# Designing a minibinder for a FadR/GntR family regulator

The target was a FadR/GntR family transcriptional regulator from Gammaproteobacteria, possibly a single domain of it.

Target sequence: VGTYALEPSGGGDFRVDPADIATVRDVLVLLELRVCLESEAAGLAAVRRSETQLAEMRRALDAFKSALDSGGDTITPDFQFHLLVSQSTDNRYFADLMSHLG

Starting binder: MKKLLKKSVKAALKVLDNGGSPSEAAAAGIDFAKKVLKKKKKKGESDEDIASAHYNVSAIFHILEGFEDPEEFKKLLEELLEELEEEE

Predicted starting complex, target first:
Amino acid sequence: VGTYALEPSGGGDFRVDPADIATVRDVLVLLELRVCLESEAAGLAAVRRSETQLAEMRRALDAFKSALDSGGDTITPDFQFHLLVSQSTDNRYFADLMSHLG
Amino acid sequence: MKKLLKKSVKAALKVLDNGGSPSEAAAAGIDFAKKVLKKKKKKGESDEDIASAHYNVSAIFHILEGFEDPEEFKKLLEELLEELEEEE
């Protein structure tokens, strides 16, 4: 069963398929794109976030720091932190794009 | 980030050389990255930079885990390591 739906543009249809990774350069250019999107999302969030969103981001980042120090699960809080940053951009497509890039 | 990724790839390749699965190799790469990042945190690197580095290294291994064939996964990691070493 394939997931190759022909939908108009939108975060949910923009996916990186492992089959599309053919070379080392594909990996490196994907990383470049991820960093670019992450950086822009952080800048927008810094301006557009509510005080509630800021508190949520700080809590997630604190959880990540604690997990890193203890050797615990760093993946979940780091994902949560970056998701919150993307959601705080007032542009829902940032969250959609970052989730699909991995 | 390139130096961190290089170290993580080396750790992952050791697991593959010992017969581990791609999933086990990716976990080892991420675990090694966590050790390096913990040291950088103690040296005062910003929390956001540490989280970003962890986020992106983890994402790269997640994408590479999509290869079901361990030999293709290993080949790509070896090529990635060569590219990262040439830039250093």

Every structure and outcome here came from computer prediction, and none was tested in the lab.

1. The first candidate made K34V+K38L+E48Q+Y55E in the starting binder, which served as the template, the best design so far. On binder helix 2, K34 and K38 had hydrogen-bonded to the target backbone at G72 and D69. On helix 3, E48 had touched target L61, and Y55 had rested on H82 and M98. The set was expected to hurt badly, and no reliable complex emerged. One possible cause was putting a negative charge near the target's acidic D78.

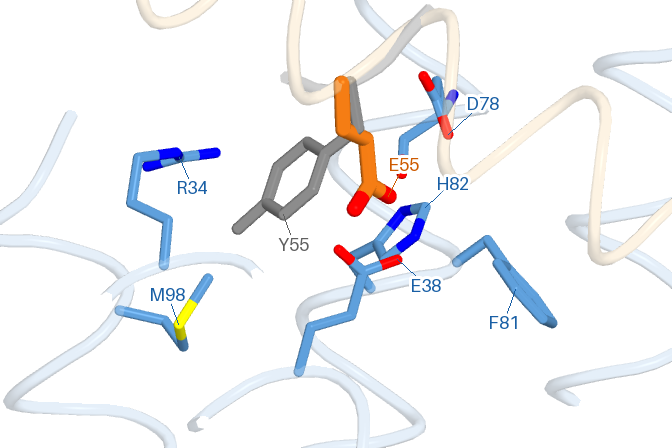
Y55E overlaid on the template's pose near target D78, H82 and M98, with the old side chain gray, the new one orange and target residues blue. Here and below, any dashes link polar atoms that lie close in one sampled model; the text counts only contacts that most of the models share.

2. Next came K38W+S58F+I63L+E79Y. K38 had held target D69, S58 had grazed I75, I63 had leaned on I21 and L30, and E79, on helix 4, had met V24. This too was expected to hurt severely, leaving the binder's placement uncertain. The new aromatic rings may have needed more room than was available.

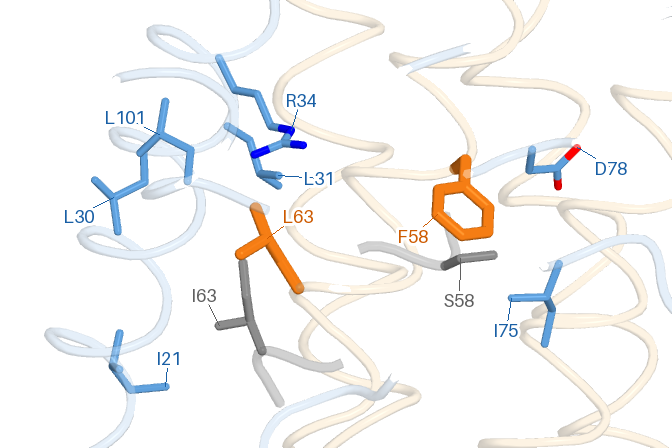
I63L and S58F with target I21, L30 and I75.

3. F67Y+L76V altered residues lying against target I21 and T23, respectively. It was expected to make little difference, and the template stayed. The tyrosine hydrogen-bonded to the backbone of target I21, while the valine only brushed V24. This edge of the interface seemed to tolerate modest swaps.

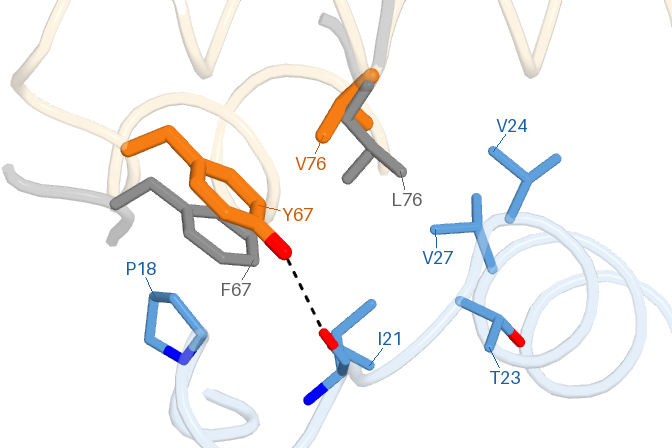
F67Y and L76V beside target I21, T23 and V24.

4. In K34A+A51Y+S52H+Y55T, K34 had touched target L68, G72 and T74, A51 had faced F64, S52 had hydrogen-bonded to E38, and Y55 had covered H82 and M98. The combination was expected to hurt. Y51 reached target D78 and F81, and T55 bonded to R34 and D78, but these gains apparently did not repay the lost G72 and E38 bonds and ring packing.

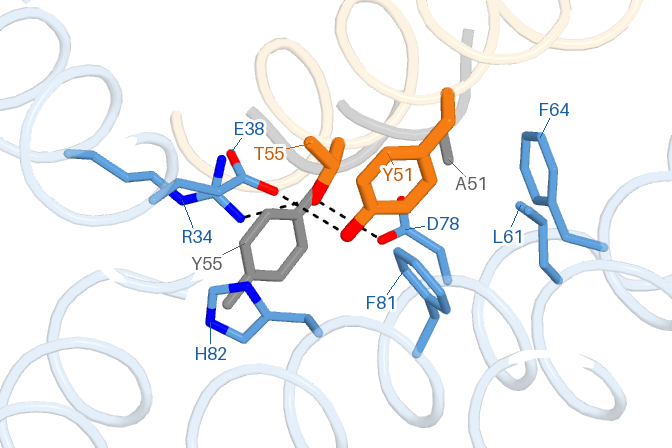
Y55T and A51Y among target R34, F64, D78 and F81.

5. A51M+F67Y enlarged the residues facing target F64 and I21. The pair was expected to hurt. M51 added contact with target D78 and F81, but binder E48 came away from L61, and Y55 from M98. Since F67Y had appeared harmless in candidate 3, crowding by the methionine was the likelier cause.

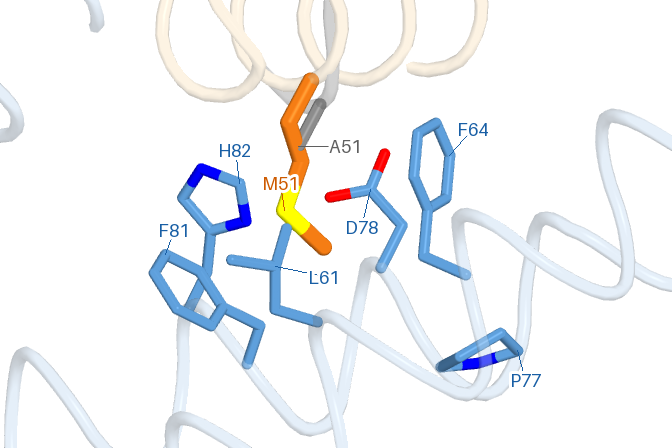
A51M with target F64, D78 and F81.

6. E48F+A51S+Y55F+L76M changed residues that had touched target L61, F64, H82 with M98, and T23, in that order. It was expected to help, and all four changes entered the template. F48 settled against target E38, A42, F81 and H82, while S51 hydrogen-bonded to D78 and H82. F55 added R34 and F79 to the tyrosine's packing partners, and M76 stayed on T23. Greasy rings flanking a small polar residue plausibly suited this mixed aromatic and charged surface, though no change was tested alone.

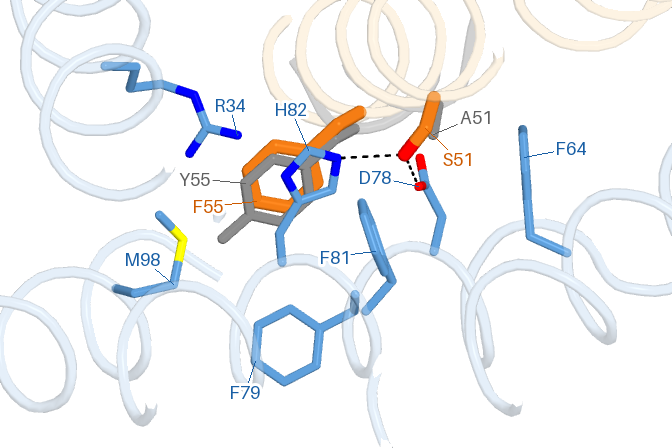
Y55F and A51S among target R34, D78, F79, F81, H82 and M98.

7. S51A+H54F replaced the serine bonded to target D78 and H82 and the histidine bonded to T74 and D78. The prediction was that this would hurt. Both replacements kept their packing, and A51 made a backbone bond to target H82, but the side-chain hydrogen bonds vanished. Target D78 probably needed polar partners when covered.

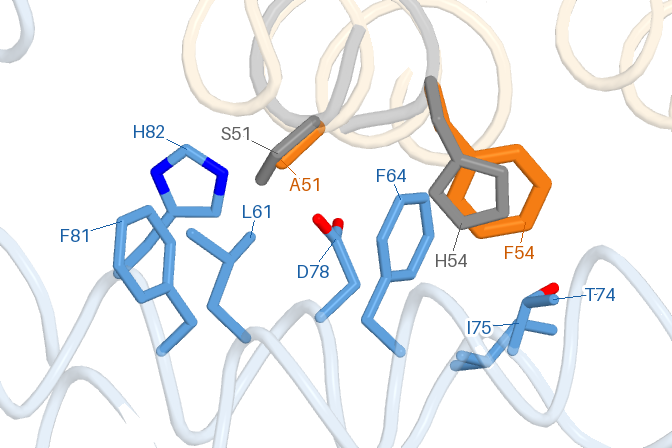
H54F and S51A near target F64, T74, D78 and H82.

8. Before K34M+S52E, the lysine had bonded to the backbone of target G72 and the serine to E38. These changes were expected to hurt greatly. M34 still lay on target L68 and T74 but could not replace the lysine's bond. Binder E52 and N56 made no bond to target E38, suggesting that the new glutamate repelled it.

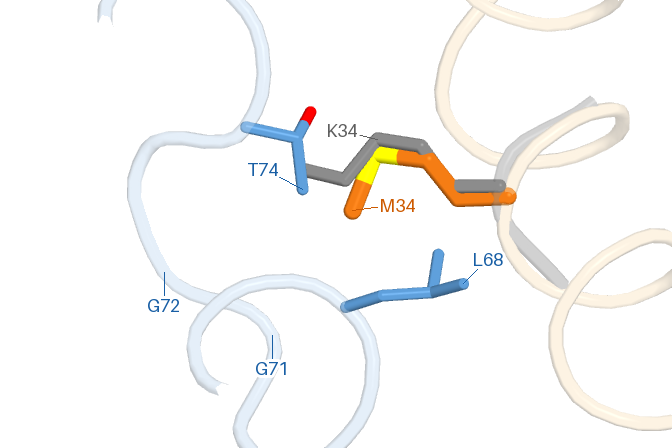
K34M beside target L68, G72 and T74.

9. Then came M1L+N56D+I60R+F67L. M1 had skimmed target V35, N56 had bonded to R34 and E38, I60 had sat on V27 and L31, and F67 on I21. The candidate was expected to hurt badly and gave no trustworthy arrangement. An acid beside target E38 and a charge on a hydrophobic patch were both plausible culprits.

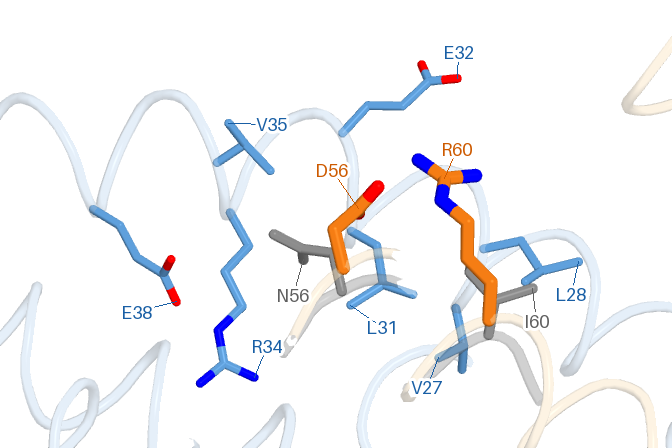
N56D and I60R with target V27, L31, R34 and E38.

10. K41I+S51V+H54Y+L80M involved K41's salt bridge to target D69, the bonds from S51 and H54 to D78, and L80's contact with V24 and L28. It was expected to hurt heavily, and the binder found no convincing position. As in candidate 7, disturbing the partners of target D78 may have been costly.

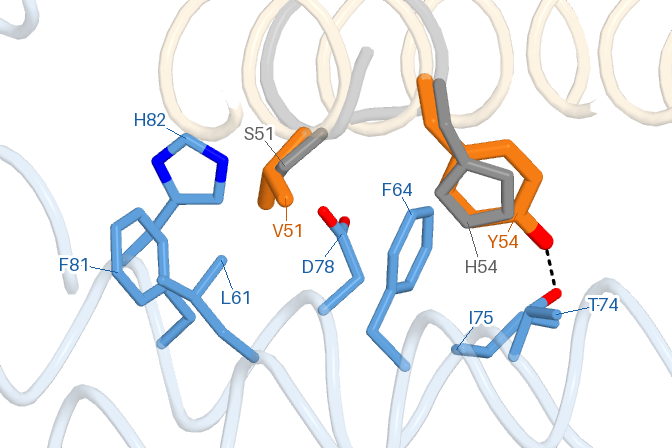
H54Y and S51V near target T74, D78 and H82.

11. With F48V+S52V+F55Y+L64A, the starting contacts were F48 on target A42, F81 and H82, S52 on E38, F55 on F79 and M98, and L64 lightly on V27. Together the changes were expected to hurt a great deal. Y55 kept the phenylalanine's contacts, but both valines scarcely reached the target and A64 lost touch. Losing the ring at 48 and the bonds to target E38 probably mattered most.

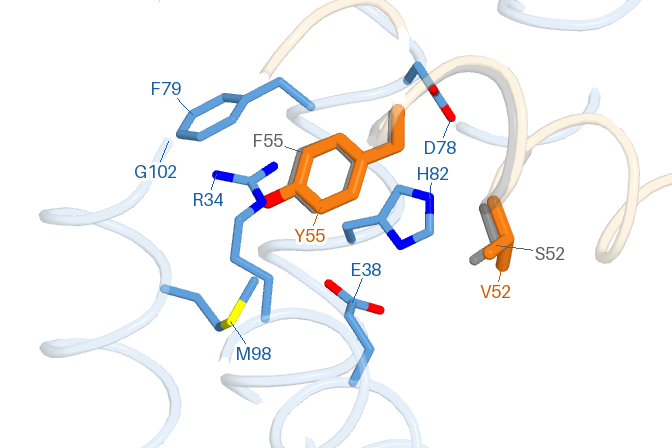
F55Y and S52V among target R34, E38, F79 and H82.

12. I63L+L64V swapped I63, which lay on target I21 and L30, and L64, which grazed V27. It was expected neither to help nor to hurt, so the template stood. L63 only brushed target P18 and L30, and V64 still grazed V27, suggesting that snug packing here was dispensable.

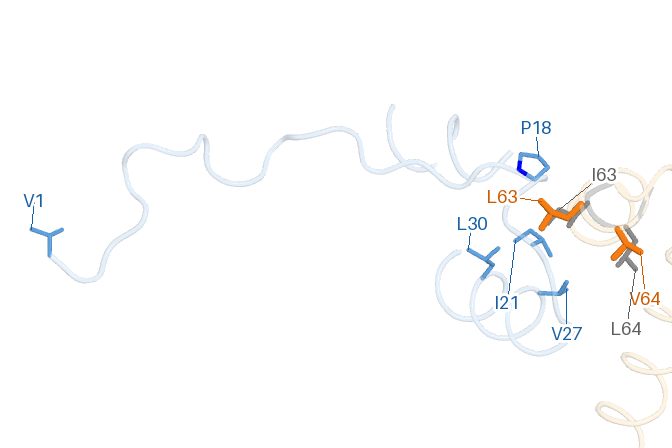
I63L and L64V with target P18, I21, V27 and L30.

13. D47F+L64F put rings in place of the aspartate paired with target K65 and the leucine near V27. This was expected to hurt sharply. F47 lay on target L61 and K65, and F64 pressed on V27, but the salt bridge disappeared and binder F67 left I21. Added bulk apparently could not substitute for the charge pair.

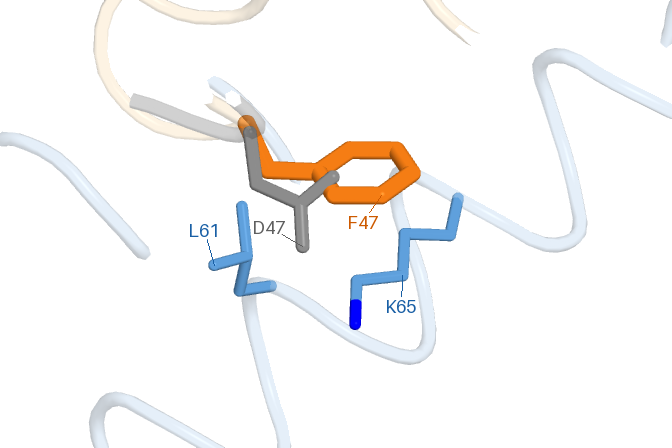
D47F beside target L61 and K65.

14. In D47Q+S52N+S58W+E83W, D47 had paired with target K65, S52 had bonded to E38, S58 had been near I75, and E83 had touched V24 and L28. The result was expected to hurt. The tryptophans met target I75 and L28, but the salt bridge and the serine's bond were gone, and binder F48 slipped off H82. Again, polar pairings seemed worth more than extra bulk.

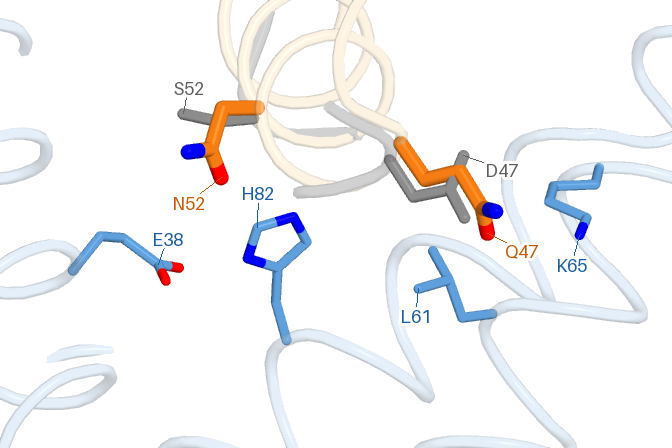
D47Q and S52N with target E38, K65 and H82.

15. K34H+I50W+M76N+E87M replaced residues touching target G72, F64, T23 and, faintly, L28. It was expected to hurt severely. With no dependable model of the complex, the contacts could not explain why, although the tryptophan may have crowded target F64.

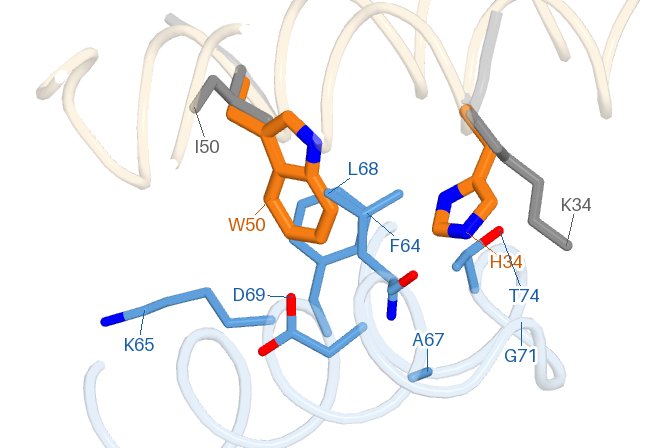
K34H and I50W overlaid on the template's pose near target F64, L68 and T74.

16. K41H+F48T+F67V+M76I altered K41, paired with target D69, F48, seated on F81 and H82, and F67 and M76, lying on I21 and T23. These were expected to hurt. H41 kept only target K65, T48 and I76 made glancing contact, and V67 made none that lasted. The replacements were probably too short to reach the same surfaces.

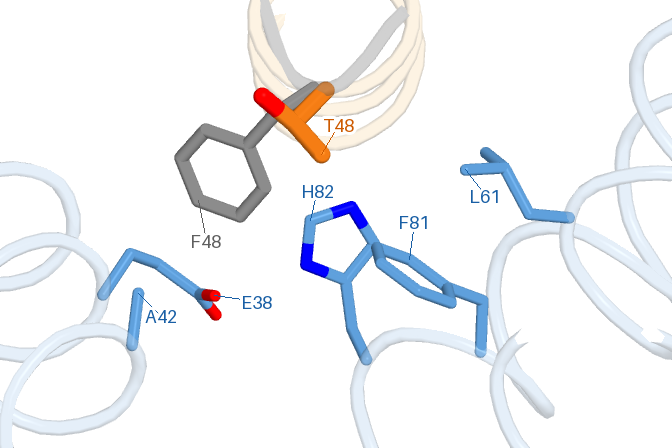
F48T with target A42, L61, F81 and H82.

17. M1I+M76V exchanged methionines that had grazed target V35 and rested on T23. This pair was expected to hurt. I1 found target L31, but V76 only skimmed V24 and binder F67 lost I21. Valine had been tolerated in place of leucine in candidate 3, so methionine's longer reach may have been useful, though M1I could also have contributed.

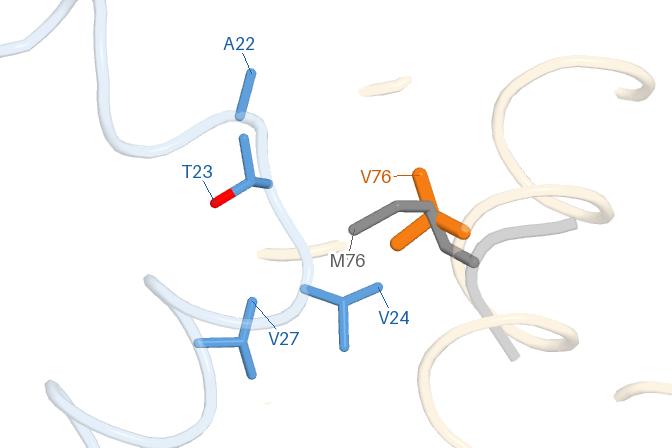
M76V near target T23 and V24.

18. K41M+E87A replaced the lysine that touched target K65 and paired with D69, along with a glutamate that barely met L28. It was expected to help, and both changes joined the template. M41 spread over target K65, L68 and D69, while A87 had no steady contact. Methionine plausibly kept lysine's reach while adding hydrophobic contact and removing a positive charge beside K65, but its effect was not separated from that of E87A.

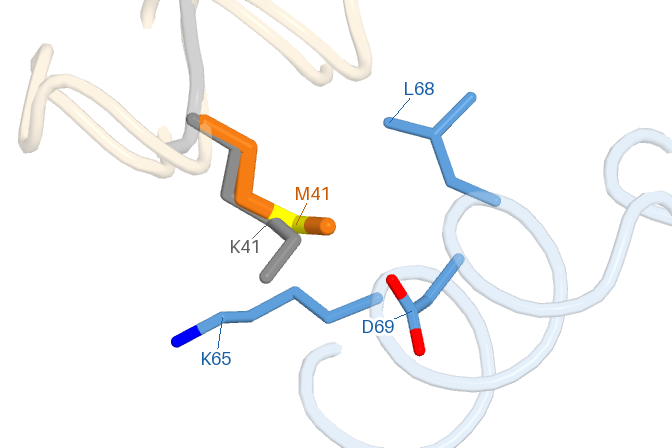
K41M against target K65, L68 and D69.

19. In K34R+H54I+F55L+M76L, K34 had bonded to target G72, H54 had bonded to T74 and D78, F55 had spanned R34, F79, H82 and M98, and M76 had covered T23 and V24. The set was expected to hurt badly. R34 of the binder bonded to target T74 instead, I54 retained only F64, L55 lost R34 and M98, and L76 barely met V24. The weakened center of helix 3 was the likeliest explanation.

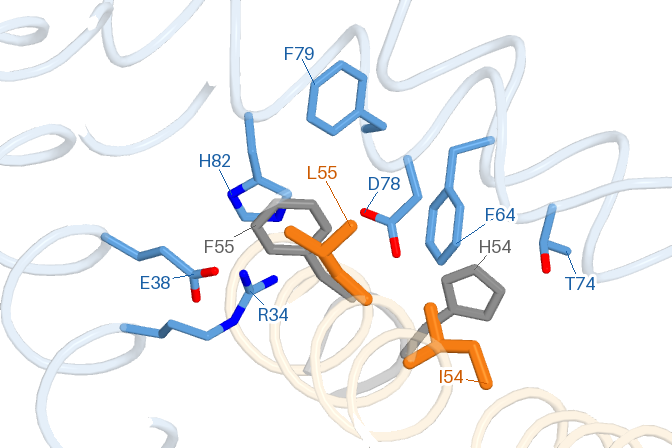
F55L and H54I among target R34, F64, T74, D78 and F79.

The best design overall was candidate 18, carrying K41M+E48F+A51S+Y55F+L76M+E87A. It was predicted to improve on the start, with a confidently modelled interface.

Final binder: MKKLLKKSVKAALKVLDNGGSPSEAAAAGIDFAKKVLKKKMKKGESDFDISSAHFNVSAIFHILEGFEDPEEFKKMLEELLEELEEAE

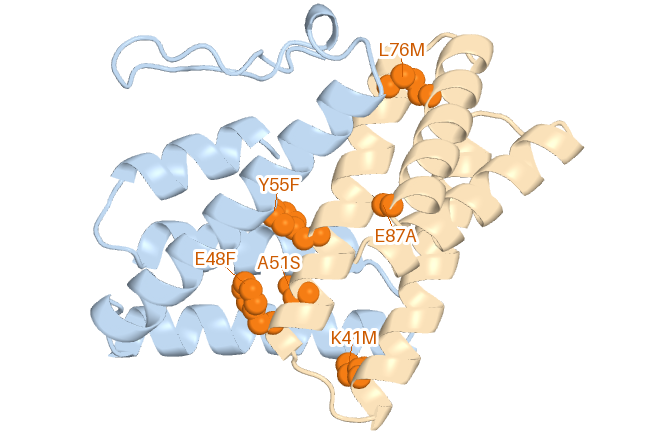
The final complex, with the target pale blue, the binder pale orange and the changed side chains as orange spheres.

For this target, the predictions favored an interface centered on binder helix 3, with phenylalanines at 48 and 55 covering the surface around target F79, F81 and H82. They favored compact polar side chains nearby: S51 and H54 for target D78, and S52 and N56 for E38. Binder D47 supplied a negative charge for target K65, and I60 a hydrophobic partner for V27 and L31.

On the flanks, they favored binder lysines at 34 and 38 reaching the target backbone, and long, flexible methionines at 41 and 76. Binder positions 63, 64 and 67 tolerated some conservative swaps. Most changes came in groups, so individual blame remained uncertain, but the predictions argued against bulk at 51, small residues at 48 or 55, new acids near target E38 or D78, and trading the central hydrogen bonds or the K65 salt bridge for hydrophobic contact.